Researcher: The target is an anti-sigma factor antagonist from Micrococcales.

Target sequence: MNLDVSTREVGDVTVVAIAGEVDVFSAPALRDEMNRVIAEGRTRLVADLTDVPFLDSTGLGVLVGRLKAVRQQQGELRLVIASDRLLRNFSITGLDKVFRIYPTADKALADLS

Starting antibody Fv: VH: EVQLVESGGGLVQPGGSLRLSCAASEFPFEIFRYSWVRQAPGKGLEWVSVIDVLDEADYADSVKGRFTISRDSSKNTLYLQMNSLRAEDTAVYYCARLAGYDFFDYWGQGTLVTVSS VL: DIQMTQPPSPLFASVGDRVTITCRASQSISNLLAWYQQKPGKAPKLLIYKASRLLSGVPSRFSGSGSETEFTLTISSLQPDDFATYYCQQSLEFPLTFGQGTKVEIK

In silico complex, binder last:
């Protein structure tokens, strides 16, 4: 049960593609990779959760923390979520009113420009 | 089980200040929004303020400029700084967790603030 | 601001009665309405959200209905534990606002 986190650049936007379950055991890897990207000065981010079947409260905490980090540097963090299950996690906590969430990466990128 | 415990209420003179605390336990504090809701003696419920996960706040018009909501996630604690208190601020103050559809799913037991000469 | 209106208190009832409490919004709030129960000296307790969704652990004798501007909380067979004050709350927009409450008292 491994979490894969990869990045690709689209202009000045970094897309962080996440595949696998995000829980207490894997969330540090997501946090560390996003921290590395931010430390390199990349603060216009899209976190693509399309291939994430499960995201617990630890994973939500990582995303909130990274949103705060980029906002402090005048950046942005947008989410790609297609799964109704994951969307419910956000709606139950009210985080869907905090994050800008898009059904596809293309839509998230179009709105960033 | 989810618990919210308020403290810091008491008797204060008009124009005075008071700071309320709300200790949270048994859930991830940092991913939720929180409100203060008050109830004057024998009266109904009044929303006072909200703080979101980015520490951005909003206030009822009746308290804007006098009250400040804040939190310390390292201590799992919500605060309400109340300044320039008036008699009409007399109430039981509840802290409450705000759920996604803007209803309050968990409440503390409240702390009484009395503003009187 | 959205004003929420409940009928005057108290509402007198006996154990076993069907009790209906109404709530009116000053403008349409879709189904974004919650119901709370409050007993003397206690905090409010959430019963129903989104007009009709019963919170887990709340007895099935409680139900909610309505939309837009008119809402109803129903207790199908009143129990001794149900003597309390009931508040509605709109959750469409800030400031979040409550009805003035309807107290259910023993007849």
């Amino acid at each position: 049960m491994n979490l894969d986190v990869s990045t690709r650049e689209v202009g000045d936007v970094t897309v962080v593609a996440i595949a696998g379950e995000v829980d207490v055991f894997s969330a540090p890897a997501l946090r560390d990779e996003m921290n590395r990207v931010i430390a390199e000065g990349r603060t216009r981010l899209v976190a693509d959760l399309t291939d994430v079947p499960f995201l617990d409260s630890t994973g939500l905490g990582v995303l909130v923390g990274r949103l705060k980090a980029v906002r402090q540097q005048q950046g942005e963090l947008r989410l790609v979520i297609a799964s109704d299950r994951l969307l419910r996690n956000f709606s139950i906590t009210g985080l869907d009113k905090v994050f800008r969430i898009y059904p596809t990466a293309d839509k998230a990128l179009a709105d960033l420009s | 089980e989810v618990q919210l415990v308020e403290s810091g209420g008491g008797l204060v003179q008009p124009g005075g200040s008071l700071r309320l605390s709300c200790a949270a336990s048994e859930f991830p504090f940092e991913i939720f929004r929180y409100s203060w809701v008050r109830q004057a003696p024998g009266k109904g419920l009044e929303w006072v303020s909200v703080i979101d996960v980015l520490d951005e706040a909003d206030y009822a018009d009746s308290v804007k400029g006098r009250f400040t909501i804040s939190r310390d996630s390292s201590k799992n604690t919500l605060y309400l700084q109340m300044n320039s208190l008036r008699a009409e601020d007399t109430a039981v103050y509840y802290c409450a967790r705000l759920a996604g559809y803007d209803f309050f799913d968990y409440w503390g037991q409240g702390t009484l603030v009395t503003v009187s000469s | 601001d959205i004003q929420m209106t409940q009928p005057p208190s108290p509402l007198f009832a006996s154990v076993g009665d069907r009790v209906t409490i109404t709530c009116r919004a000053s403008q349409s709030i879709s189904n974004l309405l919650a119901w709370y129960q409050q007993k003397p000296g206690k905090a409010p307790k959430l019963l129903i959200y989104k007009a009709s969704r019963l919170l887990s652990g709340v007895p099935s004798r409680f139900s909610g209905s309505g939309s837009e501007t008119e809402f109803t909380l129903t207790i199908s067979s009143l129990q001794p534990d149900d003597f309390a004050t009931y508040y509605c709350q709109q959750s469409l927009e800030f400031p979040l606002t409550f009805g003035q409450g309807t107290k259910v008292e023993i007849k």

Modeller: All structures and outcomes here come from comparing computed models, and none is measured.

Researcher: Numbering each chain sequentially, what do heavy P28H, L54W and Y101E do?

Modeller: This mutant is predicted to bind better and becomes the reference. In CDR-H1, His28 keeps proline's contact with target Ser57 and adds packing and a hydrogen bond to Thr58. In CDR-H2, Trp54 covers target Leu67, Lys68 and Val98 as leucine does, but also reaches Arg71. Position 101 goes from grazing the target to no steady contact. The added contacts may outweigh lost salt bridges from heavy Glu56 and Asp102, though no replacement can be credited separately.

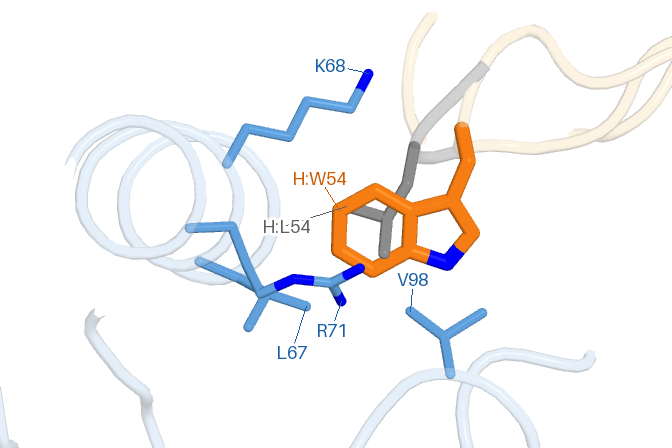
Heavy L54W beside target Leu67, Lys68, Arg71 and Val98, with the old side chain gray, the new one orange and target residues blue. The close-ups each come from a single predicted structure, whose polar contacts are dashed; only those that persist from model to model count as bonds in the text.

Researcher: What about heavy I31T, A99S and G100N?

Modeller: They are predicted to be very harmful, leaving no reliable pose. In the reference, heavy Ile31 rests on target Leu60 and Val64, Ala99 brushes Ile92, and Gly100 in CDR-H3 hydrogen-bonds through its backbone to Ile92 and Lys97. Threonine may be too small and polar for Ile31's hydrophobic patch, but any of the three could be responsible.

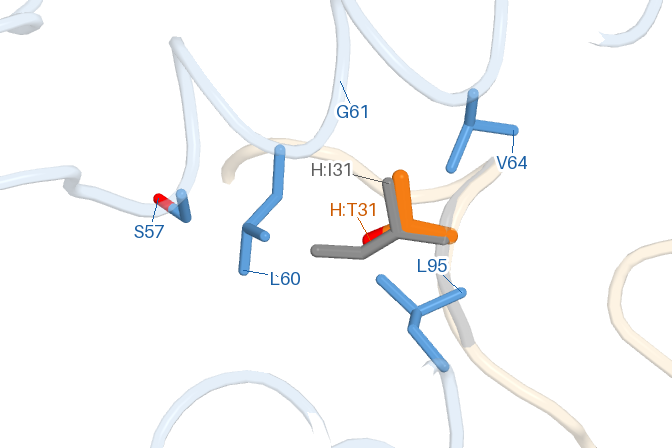
Heavy I31T, laid onto the reference pose, near target Leu60, Val64 and Leu95.

Researcher: And heavy E30F, F32M and G100S?

Modeller: The mutant is predicted to bind much worse, with no trustworthy placement. Heavy Glu30 only skims the target, but Phe32 lies against target Thr93. Losing that ring, or adding a side chain at Gly100, could disturb the fit.

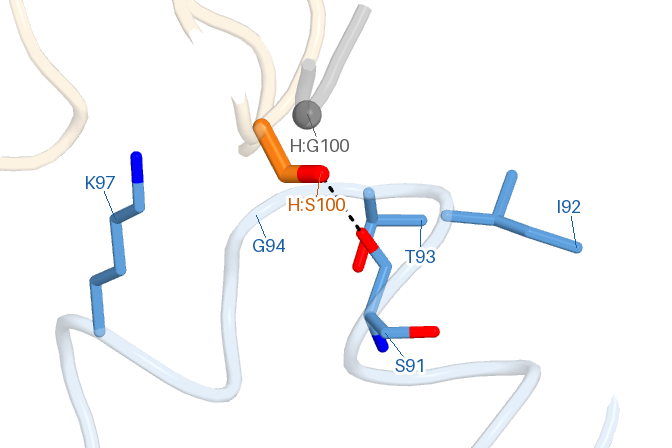
Heavy G100S near target Ile92, Gly94 and Lys97.

Researcher: How do heavy H28F, E30P and V53A fare?

Modeller: Much worse binding is predicted, and the pose is uncertain. Phenylalanine cannot make His28's hydrogen bond to target Thr58, proline constrains CDR-H1, and alanine trims Val53, which touches target Val98. Their effects cannot be separated.

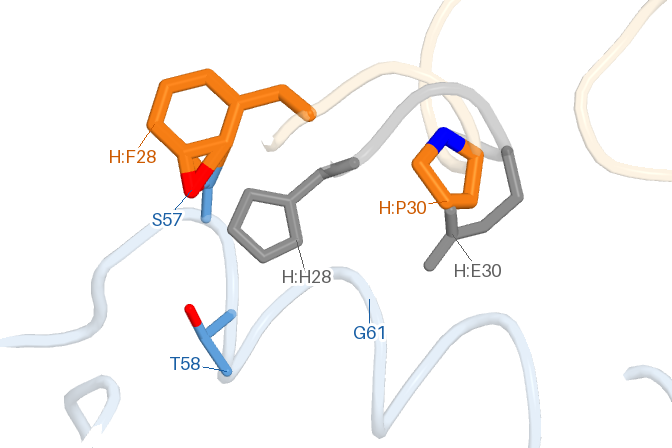
Heavy H28F and E30P near target Ser57, Thr58 and Gly61.

Researcher: What does heavy G100Y do alone?

Modeller: It is predicted to be very harmful, and no dependable pose remains. Glycine's backbone bonds to target Ile92 and Lys97 need a close approach, so I infer that this spot has little room for a ring, or needs glycine's flexibility.

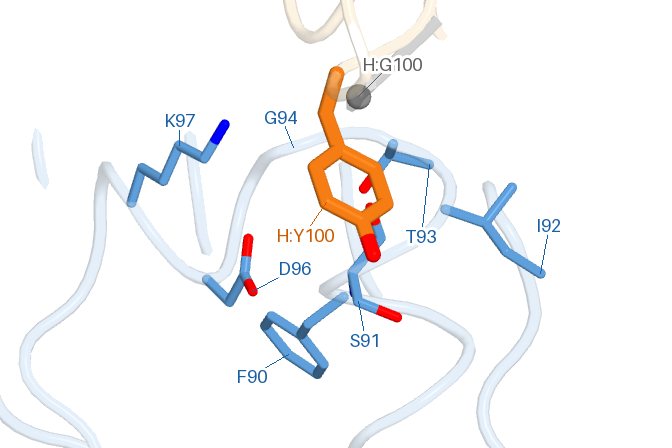
Heavy G100Y, laid onto the reference pose, near target Ile92, Gly94 and Lys97.

Researcher: Take heavy H28P and W54I with light E93S.

Modeller: That combination is predicted to bind worse. Pro28 keeps target Ser57 but loses Thr58, and Ile54 retains only Leu67 from tryptophan's patch. Light position 93 has no steady contact either way. New salt bridges from heavy Asp55 and Asp102 apparently do not compensate.

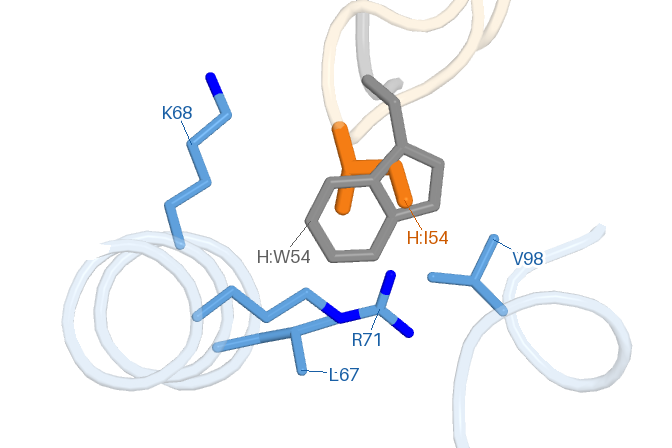
Heavy W54I beside target Leu67, Lys68, Arg71 and Val98.

Researcher: What happens with heavy E30K, I31Y and V53R?

Modeller: The prediction is much worse binding, without a credible pose. Heavy positions 30 and 53 both lie near target Lys68, so positive charges there may be repelled. Tyrosine could also crowd Ile31's place against target Leu60 and Val64.

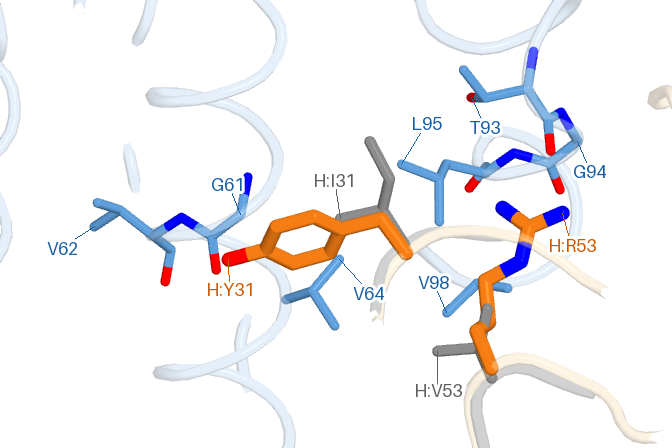
Heavy I31Y and V53R, laid onto the reference pose, near target Val64, Leu95 and Val98.

Researcher: And heavy F32Y, V53I and W54H?

Modeller: Together they are predicted to be very harmful, and the antibody has no convincing placement. Histidine offers less hydrophobic surface than Trp54 to target Leu67 and Val98, while the other replacements enlarge residues touching target Thr93 and Val98. Which matters most is unresolved.

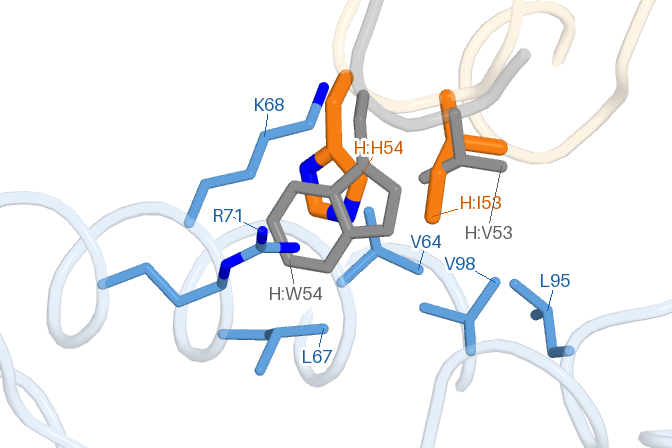
Heavy V53I and W54H near target Val64, Leu67, Lys68 and Val98.

Researcher: What about light L55Q?

Modeller: It is predicted to be helpful, and this mutant becomes the reference. Neither leucine nor glutamine at this CDR-L2 position steadily touches the target, so contacts do not explain the gain.

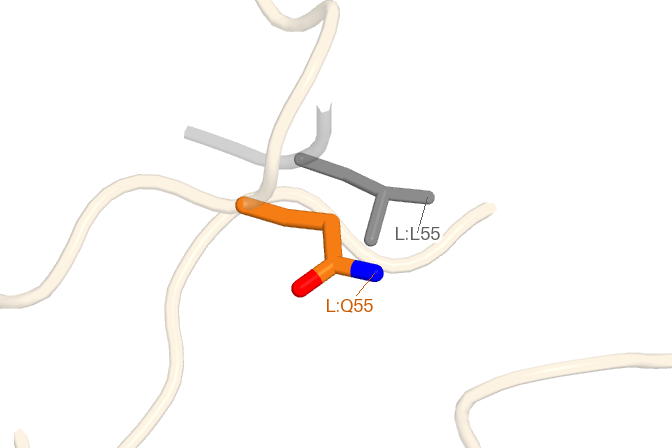
Light L55Q, with no target residue close enough to draw.

Researcher: How about heavy I31W, V53W and W54E?

Modeller: This mutant is predicted to bind far worse and lacks a reliable pose. Heavy Ile31 now sits against target Ser57, Leu60 and Val64, and Val53's backbone bonds to target Lys68. Tryptophans may overfill both sites, while glutamate at 54 gives up hydrophobic packing, despite the positive charges nearby.

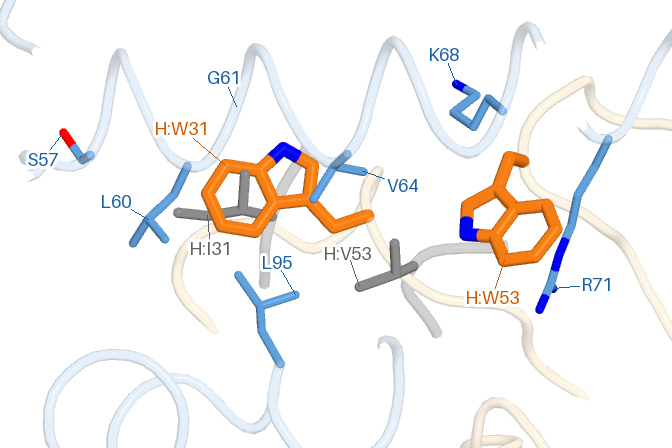
Heavy I31W and V53W near target Leu60, Val64, Lys68 and Leu95.

Researcher: Then heavy I31F, F32W and G100E?

Modeller: A large loss in binding is predicted, with the pose left unsettled. All three enlarge residues already touching the target, at Leu60, Thr93 and Ile92 respectively, so crowding is plausible.

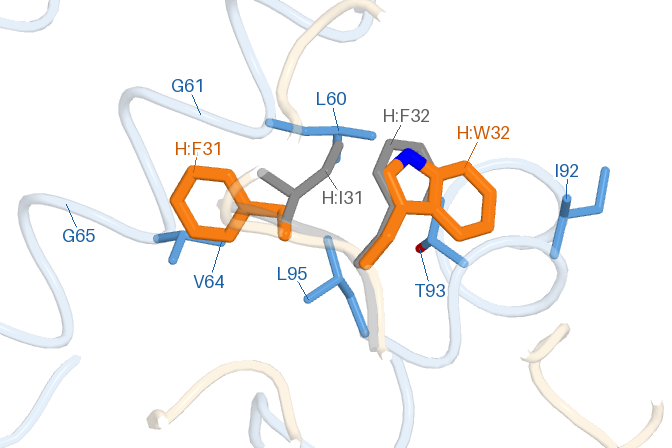
Heavy I31F and F32W, laid onto the reference pose, near target Leu60, Val64 and Thr93.

Researcher: What does heavy W54I do by itself?

Modeller: It is predicted to be harmful. Isoleucine keeps target Leu67 but loses Lys68, Arg71 and Val98. Neighbouring heavy Val53 trades its backbone bond to target Lys68 for packing on Val64 and Leu95. With this loop sequence, the smaller side chain seems unable to span the patch.

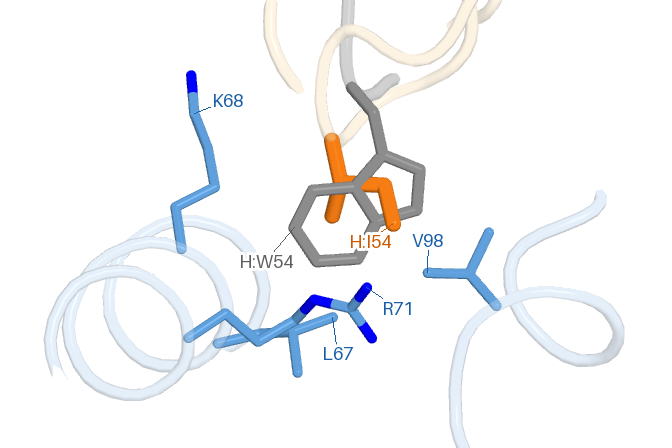
Heavy W54I beside target Leu67, Lys68, Arg71 and Val98.

Researcher: And heavy W54M, A99L and G100N?

Modeller: The mutant is predicted to bind worse. Met54 keeps target Leu67, Lys68 and Val98 but misses Arg71, and Leu99 has no steady contact. Asn100 loses glycine's backbone bond to target Ile92, instead touching Gly94 and hydrogen-bonding to Lys97 and the Ser91 backbone. A side chain can therefore fit at 100 in this setting, though with altered bonding.

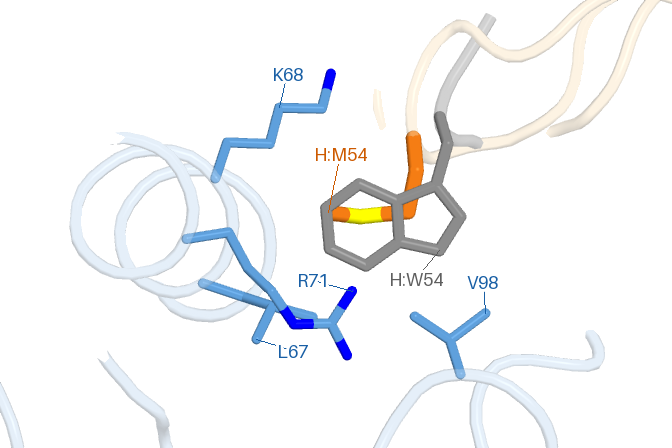
Heavy W54M beside target Leu67, Lys68, Arg71 and Val98.

Researcher: What about heavy V53P alone?

Modeller: It is predicted to be very harmful, yielding no dependable pose. Valine's backbone bonds to target Lys68 in the reference. Proline restricts the backbone and might misplace the loop while Trp54 is next door.

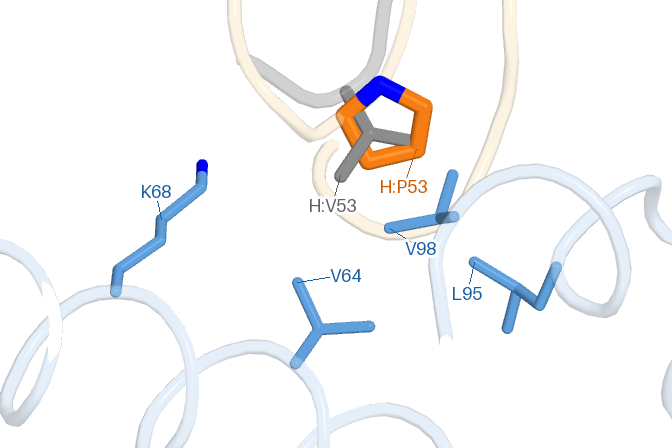
Heavy V53P near target Val64, Lys68, Leu95 and Val98.

Researcher: How do heavy F27Y, I31R and G100A compare?

Modeller: They are predicted to bind far worse as a set, with no secure placement. Heavy Phe27 has no steady target contact to lose. Arginine brings charge to Ile31's hydrophobic site, and even alanine might shift Gly100's backbone bonds.

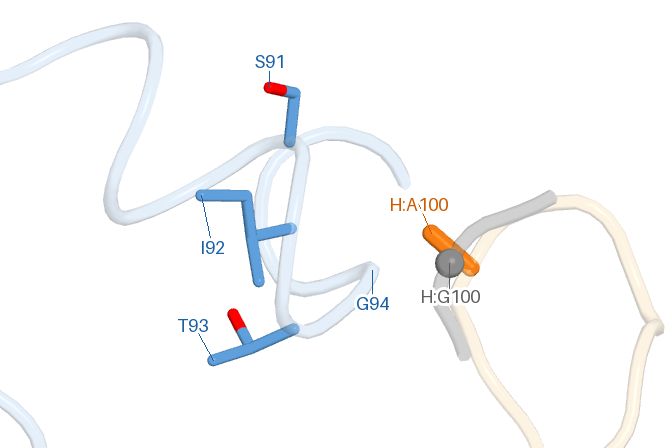
Heavy G100A, laid onto the reference pose, near target Ser91, Ile92, Thr93 and Gly94.

Researcher: And heavy G100N on its own?

Modeller: Predicted binding is much worse, and the pose becomes unreliable. The alternative bonds that asparagine makes alongside heavy Met54 and Leu99 apparently depend on that context. Glycine seems better suited to approaching target Ile92.

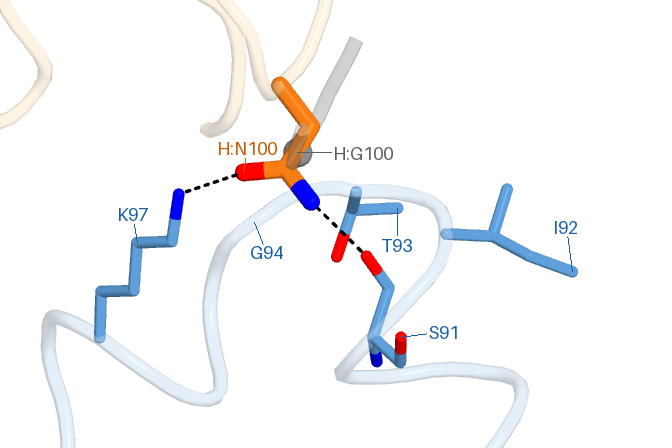
Heavy G100N near target Ser91, Ile92, Gly94 and Lys97.

Researcher: What of heavy E30Q, I31T and G100Q?

Modeller: These are predicted to be very harmful, again without a trustworthy pose. Heavy Glu30's contacts are marginal, so the likelier causes are reduced packing on target Leu60 and Val64, or disturbed backbone bonds to Ile92 and Lys97.

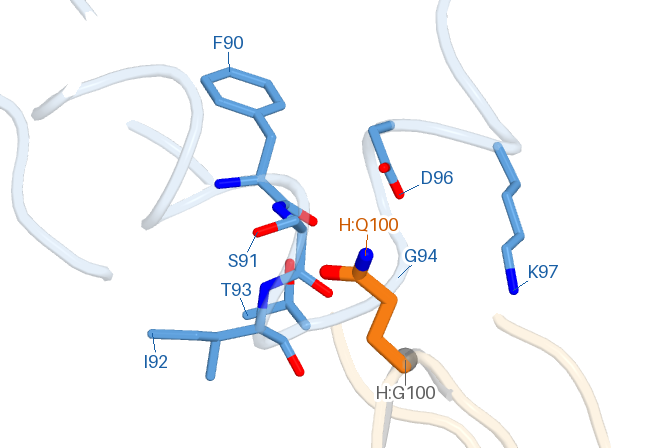
Heavy G100Q, laid onto the reference pose, near target Ile92, Gly94 and Lys97.

Researcher: What do heavy F32Y, V53P and W54I do together?

Modeller: This mutant is predicted to bind better and becomes the reference. Tyr32 keeps phenylalanine's contact with target Thr93. Pro53 gives up the backbone bond to target Lys68 and packs against Leu95, while Ile54 now reaches Leu67, Lys68, Arg71 and Val98. Heavy Asp55 and Asp102 gain salt bridges to target Lys68 and Lys97, although heavy Ile31 loses Val64. V53P and W54I are each predicted to be harmful alone, so proline may reshape the loop to suit isoleucine, but Tyr32's share is unknown.

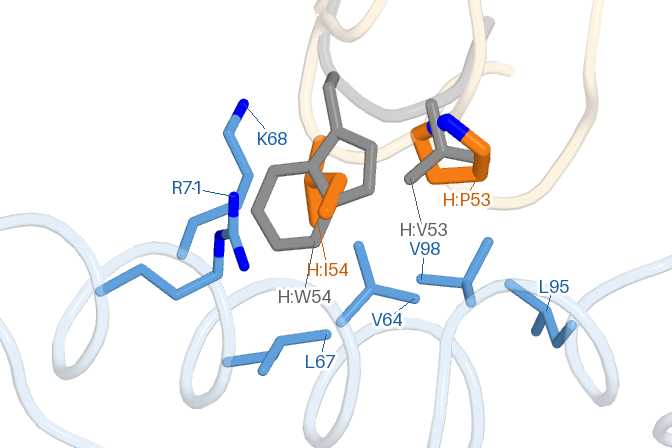
Heavy V53P and W54I beside target Leu67, Lys68, Arg71, Leu95 and Val98.

Researcher: Which design is best overall?

Modeller: That last mutant, which has a confident modelled interface and is predicted to bind far better than the start. It carries heavy P28H, F32Y, V53P, L54I and Y101E, plus light L55Q.

Final sequence: VH: EVQLVESGGGLVQPGGSLRLSCAASEFHFEIYRYSWVRQAPGKGLEWVSVIDPIDEADYADSVKGRFTISRDSSKNTLYLQMNSLRAEDTAVYYCARLAGEDFFDYWGQGTLVTVSS VL: DIQMTQPPSPLFASVGDRVTITCRASQSISNLLAWYQQKPGKAPKLLIYKASRLQSGVPSRFSGSGSETEFTLTISSLQPDDFATYYCQQSLEFPLTFGQGTKVEIK

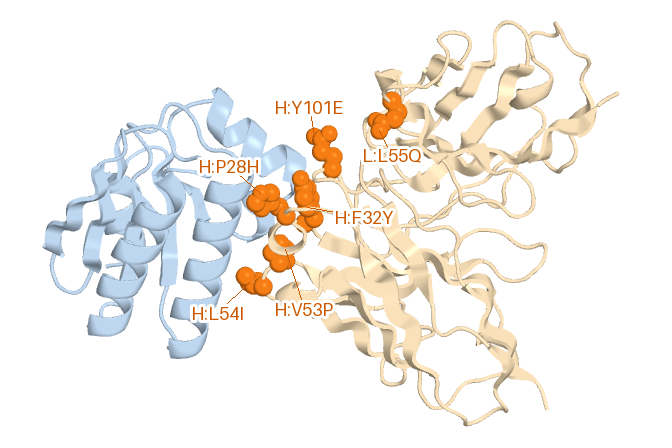
The final complex, with the target pale blue, the antibody pale orange and side chains that differ from the start as orange spheres.

Researcher: What does this target want from a binder?

Modeller: The predictions favor heavy-chain loops fitted closely to its largely helical surface. In CDR-H1, that means histidine at 28 bonding to target Thr58, isoleucine at 31 against Leu60, and phenylalanine or tyrosine at 32 against Thr93. CDR-H2 needs hydrophobic cover for target Leu67, Val98 and the stems of Lys68 and Arg71, from Val53 with Trp54 or, better, Pro53 with Ile54 alongside Tyr32. Heavy Gly100 supplies backbone bonds to target Ile92 and Lys97, while heavy Asp55, Glu56 and Asp102 pair with target Lys68, Arg71 and Lys97 respectively.

The predictions disfavor replacing heavy Gly100 and, less certainly because those changes come in groups, putting bulky or polar residues at 31 or large ones at 53. Heavy positions 53 and 54 are best judged together, since replacements that fare poorly alone can be favored in combination.